# Reading a nanobody interface on a bacterial HIT domain protein

The target, a bacterial HIT domain-containing protein: MKDCIFCRIIKGEIPKQFDFESDVLVVFPDINPSADIHLLIVPKQHIEAIESIEKEHARLLFEVYQTVSSLVAKNNLKDNFYRVVVNGGKAQHVPHLHFHLLGGQWKKMV

The starting nanobody (VHH): QVQLVESGGGLVQAGGSLRLSCTASGRTDSIEQIAWFRQAPGKERDRVSAIYLKTGSTWYHDSVKGRFTISRDNAKNTVYLQMNSLKPEDTAVYYCAASDDFLSTKAEDYDYWGQGTQVTVSS

Predicted structure:
Amino acid sequence: MKDCIFCRIIKGEIPKQFDFESDVLVVFPDINPSADIHLLIVPKQHIEAIESIEKEHARLLFEVYQTVSSLVAKNNLKDNFYRVVVNGGKAQHVPHLHFHLLGGQWKKMV
Amino acid sequence: QVQLVESGGGLVQAGGSLRLSCTASGRTDSIEQIAWFRQAPGKERDRVSAIYLKTGSTWYHDSVKGRFTISRDNAKNTVYLQMNSLKPEDTAVYYCAASDDFLSTKAEDYDYWGQGTQVTVSS
Repeated sequence: MKDCIFCRIIKGEIPKQFDFESDVLVVFPDINPSADIHLLIVPKQHIEAIESIEKEHARLLFEVYQTVSSLVAKNNLKDNFYRVVVNGGKAQHVPHLHFHLLGGQWKKMV
Repeated sequence: QVQLVESGGGLVQAGGSLRLSCTASGRTDSIEQIAWFRQAPGKERDRVSAIYLKTGSTWYHDSVKGRFTISRDNAKNTVYLQMNSLKPEDTAVYYCAASDDFLSTKAEDYDYWGQGTQVTVSS
């Protein structure tokens, strides 16, 4: 969508280097990290919120958690602390579904 | 061990098409992705495209997006690269590579390599 900051990043209208990219998602650091590791996993499709998920998104959701599993390994988080968070309702600040991987030492508990 | 065998290279006129094949054999159950790299004379190996085997998702370098298509045939354990609208700049040795790591992007991250197949695009 034109007004969505994540859609603009995905289209290349806002320059961003991705830690990972496929045809369905991108990964990049949060600009204001809440933990030692704070990565955003963002679907390329504009899905507004978690309640907007449909059966057609099954492959995307599997890849999100496959990507999380690989990032946990890459960042040595298996035997450390990590969380995967989806903010909803008033906690969601960008109306484009995205997943937070938070690892290591937190600044704020979720 | 994993063995990768490429085929389908050759000489083609600009604007033409080729289809490369990569057949994997051996202990392939740990492979997370298969990618095509290319190496032009005097250049490093560059990642052209990838397919992520668990999800079916793909990736393309911007220089080939819209012209190249990666696909697979699970029954034959084969990955294809369909190359359309070929340009002289696509001239290179094309390599099939495989990695146990879903996130691999650079040549040094890939554990298994084919011997390469030459693609030459004449102007």

The site had two parts: the target's strand and loop residues from F18 to V24, and a helical face running from R59 to K74. The binder's CDR2 lay near the target's acidic E21, D23 and E63, while CDR3 reached target F20 and the helix. Numbering is sequential along each chain, and every substitution is in the binder. All structures and effects on binding were computed, not measured.

## Round 1: F102Y and L103P

Binder F102 lay against target F20, E63, Q66, T67 and S70, and binder L103 against target F20, S70, L71 and K74. Replacing them with tyrosine and proline was predicted to be strongly deleterious. No reliable complex emerged, possibly because proline restricted the CDR3 backbone and lacked leucine's reach.

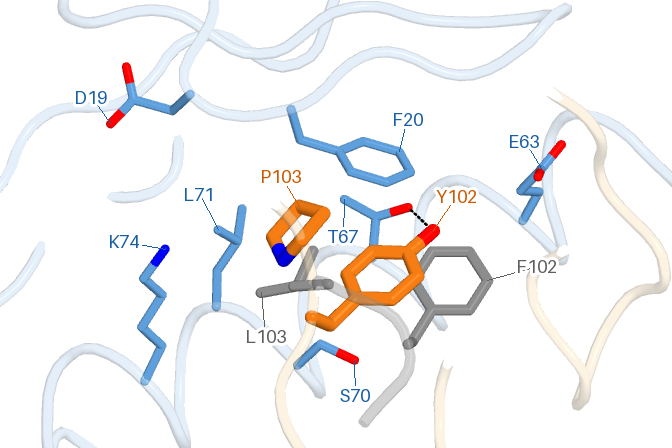
F102Y and L103P near target F20, E63 and L71, with old side chains gray, new ones orange and target residues blue. These views use one predicted model apiece and draw its polar contacts as dashes; the discussion ignores those that don't recur across predictions.

## Round 2: F102L and L103I

The same two residues, both touching target F20, became leucine and isoleucine. This was predicted to be deleterious, and the binder's placement became uncertain. Both side chains remained hydrophobic, so shape probably mattered too.

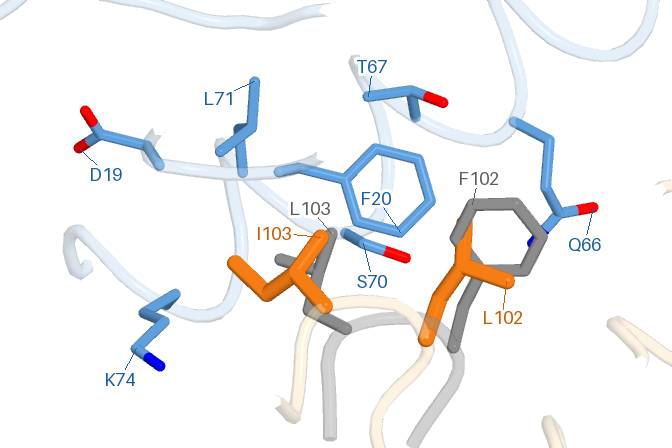
F102L and L103I near target F20, Q66 and L71.

## Round 3: F102Y and L103I

Tyrosine and isoleucine next replaced this pair against target F20 and the helix. The predicted effect was neutral, and the baseline stayed. Y102 hydrogen-bonded to target E63, and I103 kept leucine's partners. Binder D101 and the I103 backbone gained bonds to target S70, but binder T55 lost its bond to target E63, so gains and losses may have cancelled.

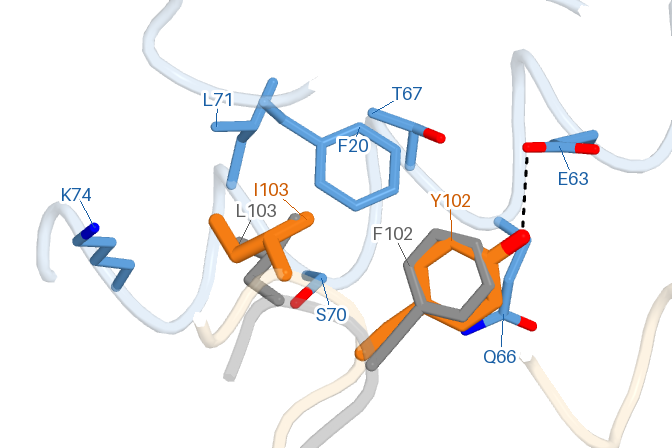
F102Y and L103I near target F20, E63 and S70.

## Round 4: S57G and L103G

Glycine replaced both S57, which hydrogen-bonded to target D23 and E63, and L103, which rested on target F20 and L71. The prediction was strongly deleterious, with no dependable binding geometry. Lost contacts and more flexible loops could both have contributed.

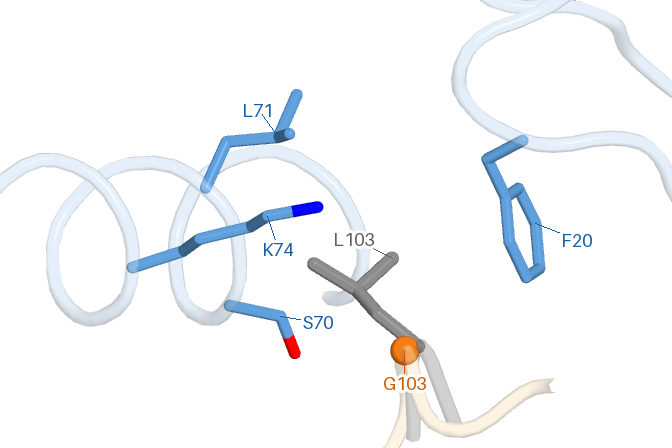
L103G laid onto the baseline pose, beside target F20, L71 and K74.

## Round 5: T55Y and F102Y

Binder T55 touched target F62 and hydrogen-bonded to target R59 and E63, while F102 lay between target F20 and the helix. Tyrosine at both positions was predicted to be strongly deleterious. The complex could not be modelled reliably. Since F102Y had been tolerated in round 3, crowding at position 55 was the likelier cause.

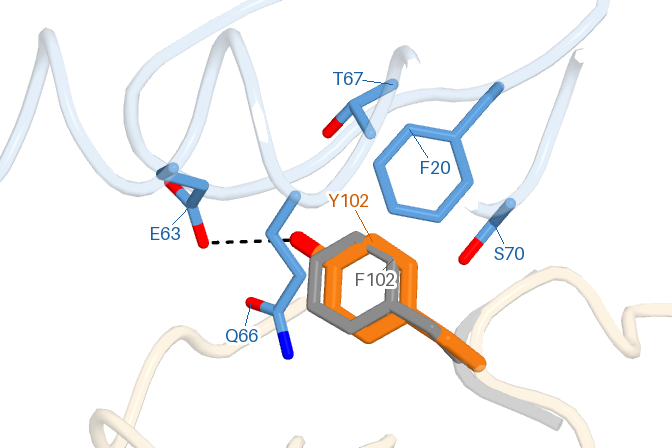
F102Y near target F20, E63 and Q66.

## Round 6: F102Y and T105K

The F102 ring beside target F20 and E63 again received a hydroxyl, and T105, which had no lasting target contact, became lysine. Predicted to be beneficial, the pair entered the baseline.

Y102 kept most of the ring's packing and hydrogen-bonded to target E63, while K105 reached the backbone of target F18. Elsewhere, binder W59 gained a bond to target E21 and T55 met target Q66, although T55 and T58 each lost a bond, to target E63 and D23 respectively. A hydroxyl suits a carboxylate, and lysine reaches farther than threonine, so either substitution could have helped.

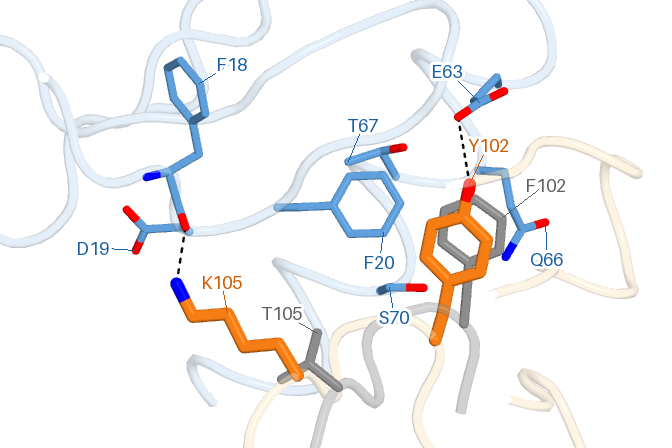
F102Y and T105K near target F18, F20 and E63.

## Round 7: W59H and L103N

Binder W59 leaned on and hydrogen-bonded to target E21, and L103 covered target F20 and L71. Histidine and asparagine in their places gave a strongly deleterious prediction and no trustworthy pose. A polar amide probably suited the leucine's hydrophobic patch poorly, though its effect was not isolated.

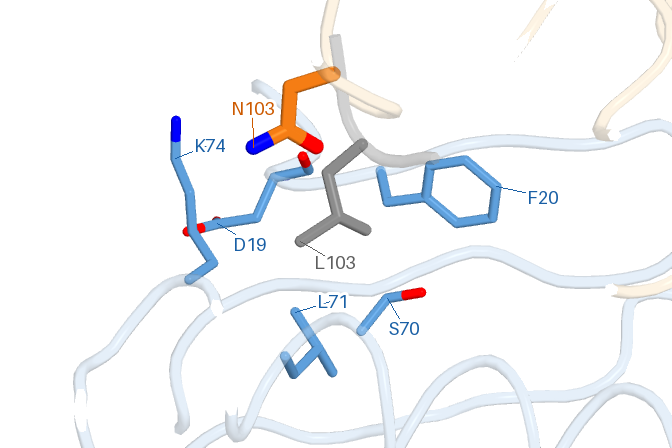
L103N near target F20, L71 and K74.

## Round 8: S57A and T58A

Alanine replaced S57, bonded to target E63, and T58, whose backbone bonded to target D23. The change was predicted to be deleterious. A58 preserved the backbone bonds, but A57 only grazed target S22, D23 and E63. Binder Y102 also lost its bond to target E63, and binder K65 approached the like-charged target K44. Leaving the E63 carboxylate without those donors plausibly explained part of the cost.

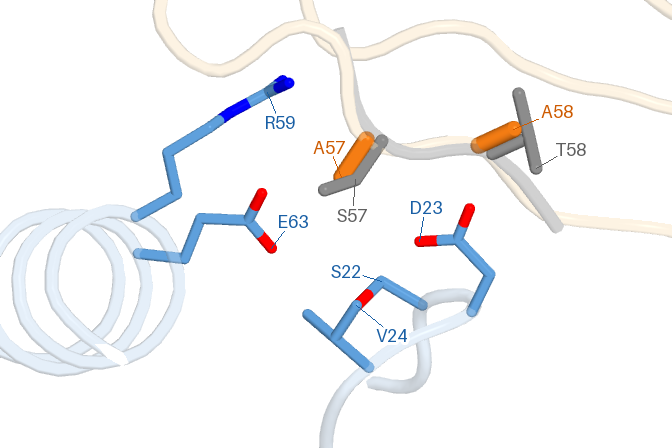
S57A and T58A near target S22, D23 and E63.

## Round 9: Y52F and S104A

Binder Y52 sat against target F20 and S22 and bonded to the backbone of target E21, whereas S104 had no persistent partner. Removing both hydroxyls was predicted to be beneficial, and both substitutions were carried forward.

F52 kept the packing without the hydrogen bond, and A104 still made no regular contact. Binder T58 regained a bond to target D23, while Y102 lost contact with target T67. The contacts did not clearly explain the gain, but suggested that the ring was the useful part of residue 52.

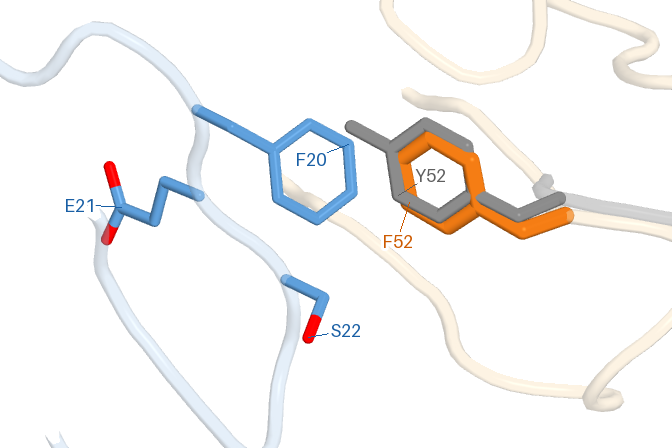
Y52F near target F20, E21 and S22.

## Round 10: T58H and W59H

Histidines replaced T58 and W59, which hydrogen-bonded to target D23 and E21 respectively. The result was neutral in the prediction, leaving the baseline unchanged. H58 kept the backbone bonds and traded a side-chain bond for packing, and H59 reproduced tryptophan's contacts. Histidine's polar ring apparently served about as well here.

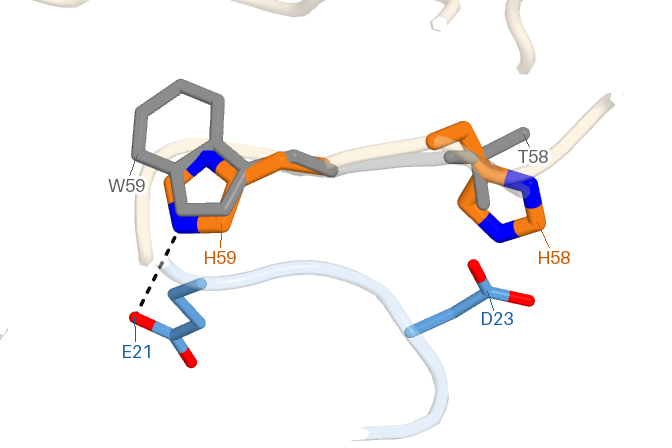
T58H and W59H near target E21 and D23.

## Round 11: S57I and Y102V

In the baseline, S57 bonded to target D23, R59 and E63, and Y102 bonded to target E63 while touching F20, Q66 and S70. Isoleucine and valine here were predicted to be strongly deleterious. The binder found no convincing position, perhaps because these branched, nonpolar side chains could not satisfy the target's acidic groups.

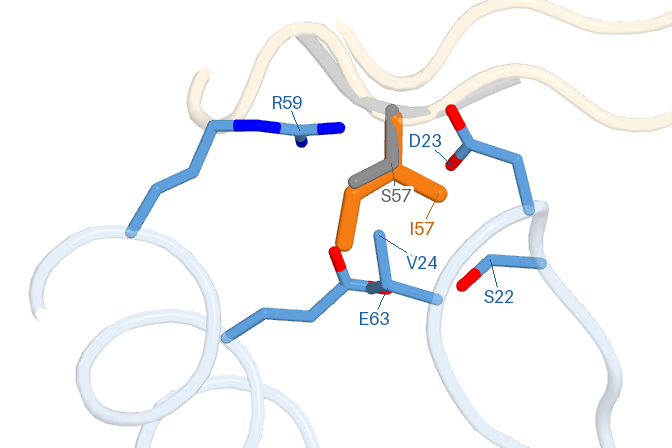
S57I laid onto the baseline pose, beside target D23, R59 and E63.

## Round 12: T55Y and W59N

T55, nestled against target F62, E63 and Q66, became tyrosine, and W59, on target E21, became asparagine. The modelled effect was strongly deleterious, and the pose was unresolved. As in round 5, tyrosine may have crowded the helix, though losing the ring at 59 could also have hurt.

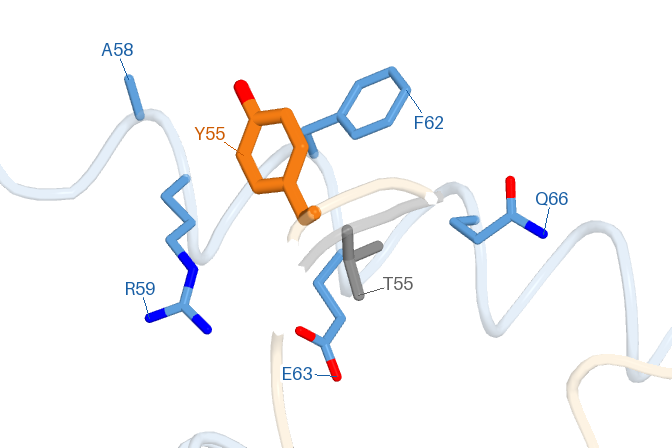
T55Y near target F62, E63 and Q66.

## Round 13: S57A and K105S

S57 bonded to target D23, R59 and E63, and K105 to the backbone of target F18. Trimming them to alanine and serine was predicted to be deleterious. A57 merely rested against target E63, and S105 made no sustained contact. Either loss of hydrogen bonding could account for the decline.

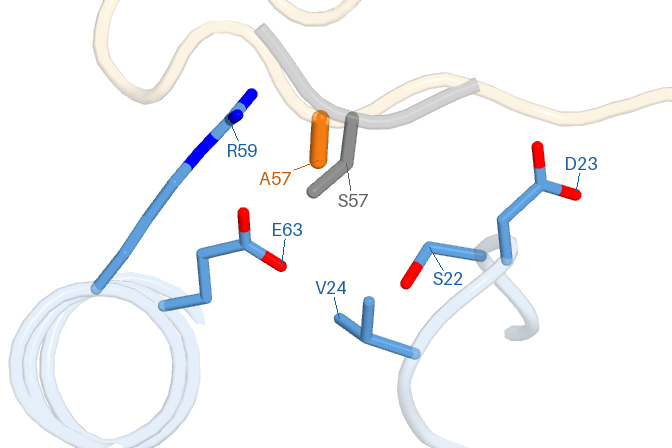
S57A near target D23, R59 and E63.

## Round 14: K54H and L103D

Histidine replaced K54, which lay along target Q66, and aspartate replaced L103, next to target F20 and L71. This pair was predicted to be strongly deleterious and gave no credible complex. Burying a charge on a hydrophobic patch was a likely cost, even with target K74 nearby.

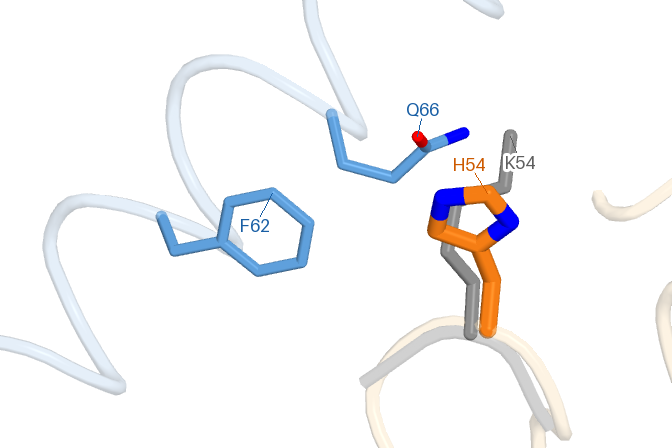
K54H laid onto the baseline pose, beside target F62 and Q66.

## Round 15: K54I and S57Y

K54, against target Q66, became isoleucine, and S57, bonded to target D23, R59 and E63, became tyrosine. A strongly deleterious prediction followed, with no well-defined interface. The space that held serine was probably too small for an aromatic ring.

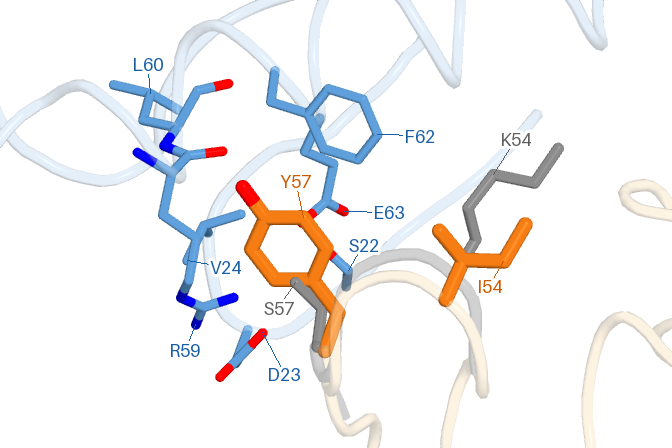
S57Y and K54I laid onto the baseline pose, beside target D23, F62 and E63.

## Round 16: K54N and G56D

Asparagine replaced K54, which touched target Q66, and aspartate replaced G56, which only brushed target R59. The pair was predicted to be beneficial and joined the baseline.

N54 hydrogen-bonded to target Q66 and settled against target F62, suggesting that a short amide fitted this part of the helix. D56 remained at the fringe of target R59, although their opposite charges may have helped. Neither substitution was tried alone.

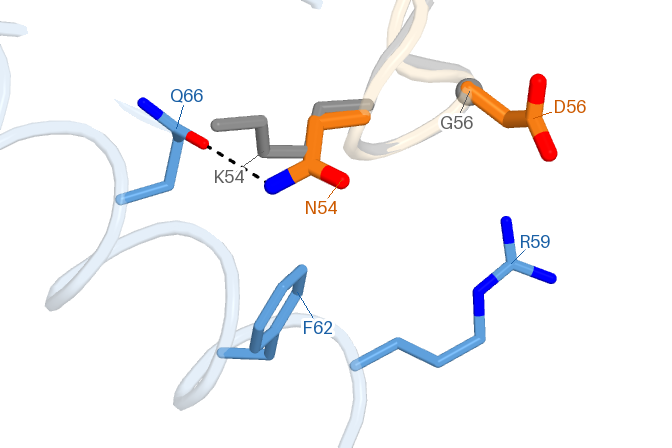
K54N and G56D near target R59, F62 and Q66.

## Round 17: N54G and S57N

N54, in contact with target F62 and Q66, became glycine, and S57, bonded to target E63, became asparagine. Together they were predicted to be strongly deleterious. No reliable arrangement was found. Glycine removed the amide at 54, and asparagine, though polar, may have been too large at 57.

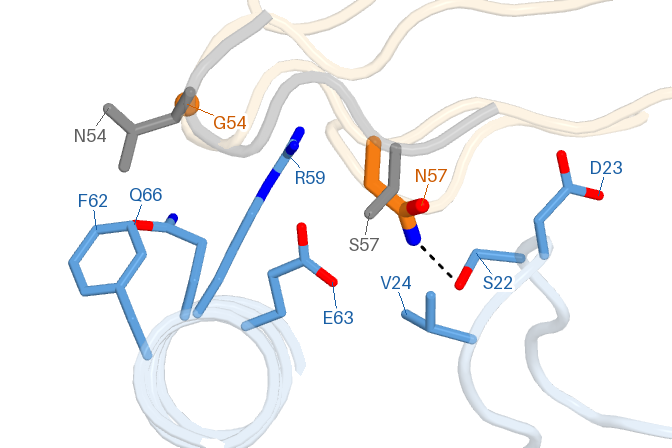
S57N and N54G near target D23, F62, E63 and Q66.

## Round 18: T58D and L103A

T58 held target D23 through backbone and side chain, and L103 met target F20, S70, L71 and K74. With aspartate and alanine there, the computed effect was strongly deleterious and the docking uncertain. Repulsion from target D23 and lost hydrophobic packing were both plausible causes.

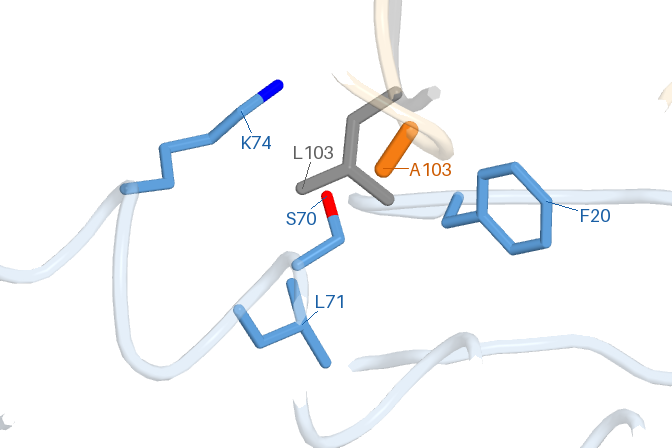
L103A near target F20, S70 and L71.

## Round 19: S57G and L103R

Glycine replaced S57, the partner of target E63, and arginine replaced L103 on the patch around target F20 and L71. This was predicted to be strongly deleterious.

G57 scarcely reached target R59 and E63, and R103 touched target F20 and K74 but no longer S70 or L71. Other contacts shifted, and binder E32 formed a salt bridge with target K74. That bridge apparently could not repay the lost bonding and packing.

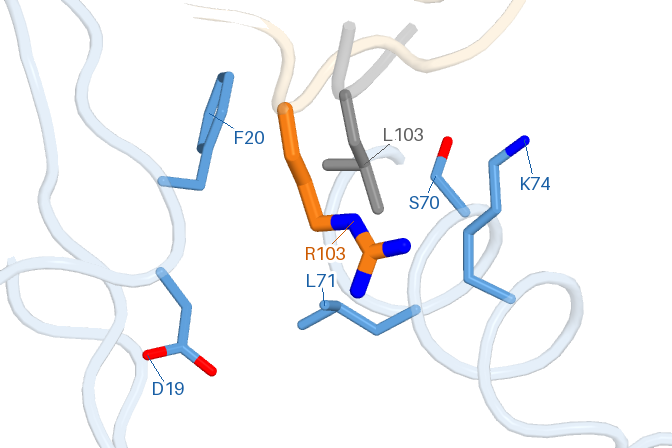
L103R near target F20, L71 and K74.

## The resulting design

The best design came from round 16 and carried Y52F, K54N, G56D, F102Y, S104A and T105K. Together, these were predicted to be strongly beneficial relative to the start.

Its sequence: QVQLVESGGGLVQAGGSLRLSCTASGRTDSIEQIAWFRQAPGKERDRVSAIFLNTDSTWYHDSVKGRFTISRDNAKNTVYLQMNSLKPEDTAVYYCAASDDYLAKKAEDYDYWGQGTQVTVSS

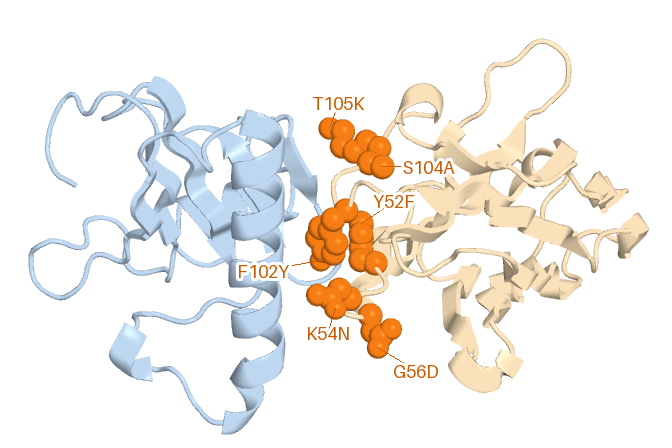
The final complex, with the target pale blue, the binder pale orange and side chains that differ from the start as orange spheres.

## What this target wants

In the binder's CDR3, the predictions favored an aromatic residue at 102 and leucine at 103, covering target F20 and the adjacent helix. Isoleucine at 103 was tolerated alongside Y102. Lysine at 105, gained together with Y102, extended the interface to the backbone of target F18.

In CDR2, they favored a ring at 52 against target F20 and S22, compact polar residues at 54 and 55 against target F62 and Q66, and serine at 57 as a donor to target E63. Position 58 held target D23 mainly through its backbone, and tryptophan or histidine at 59 suited target E21.

The predictions disfavored designs with proline or a small, polar or charged residue at 103, an aliphatic residue at 102, tyrosine at 55, or any tested replacement of S57. Because substitutions always came in pairs, these preferences at single positions remain inferences.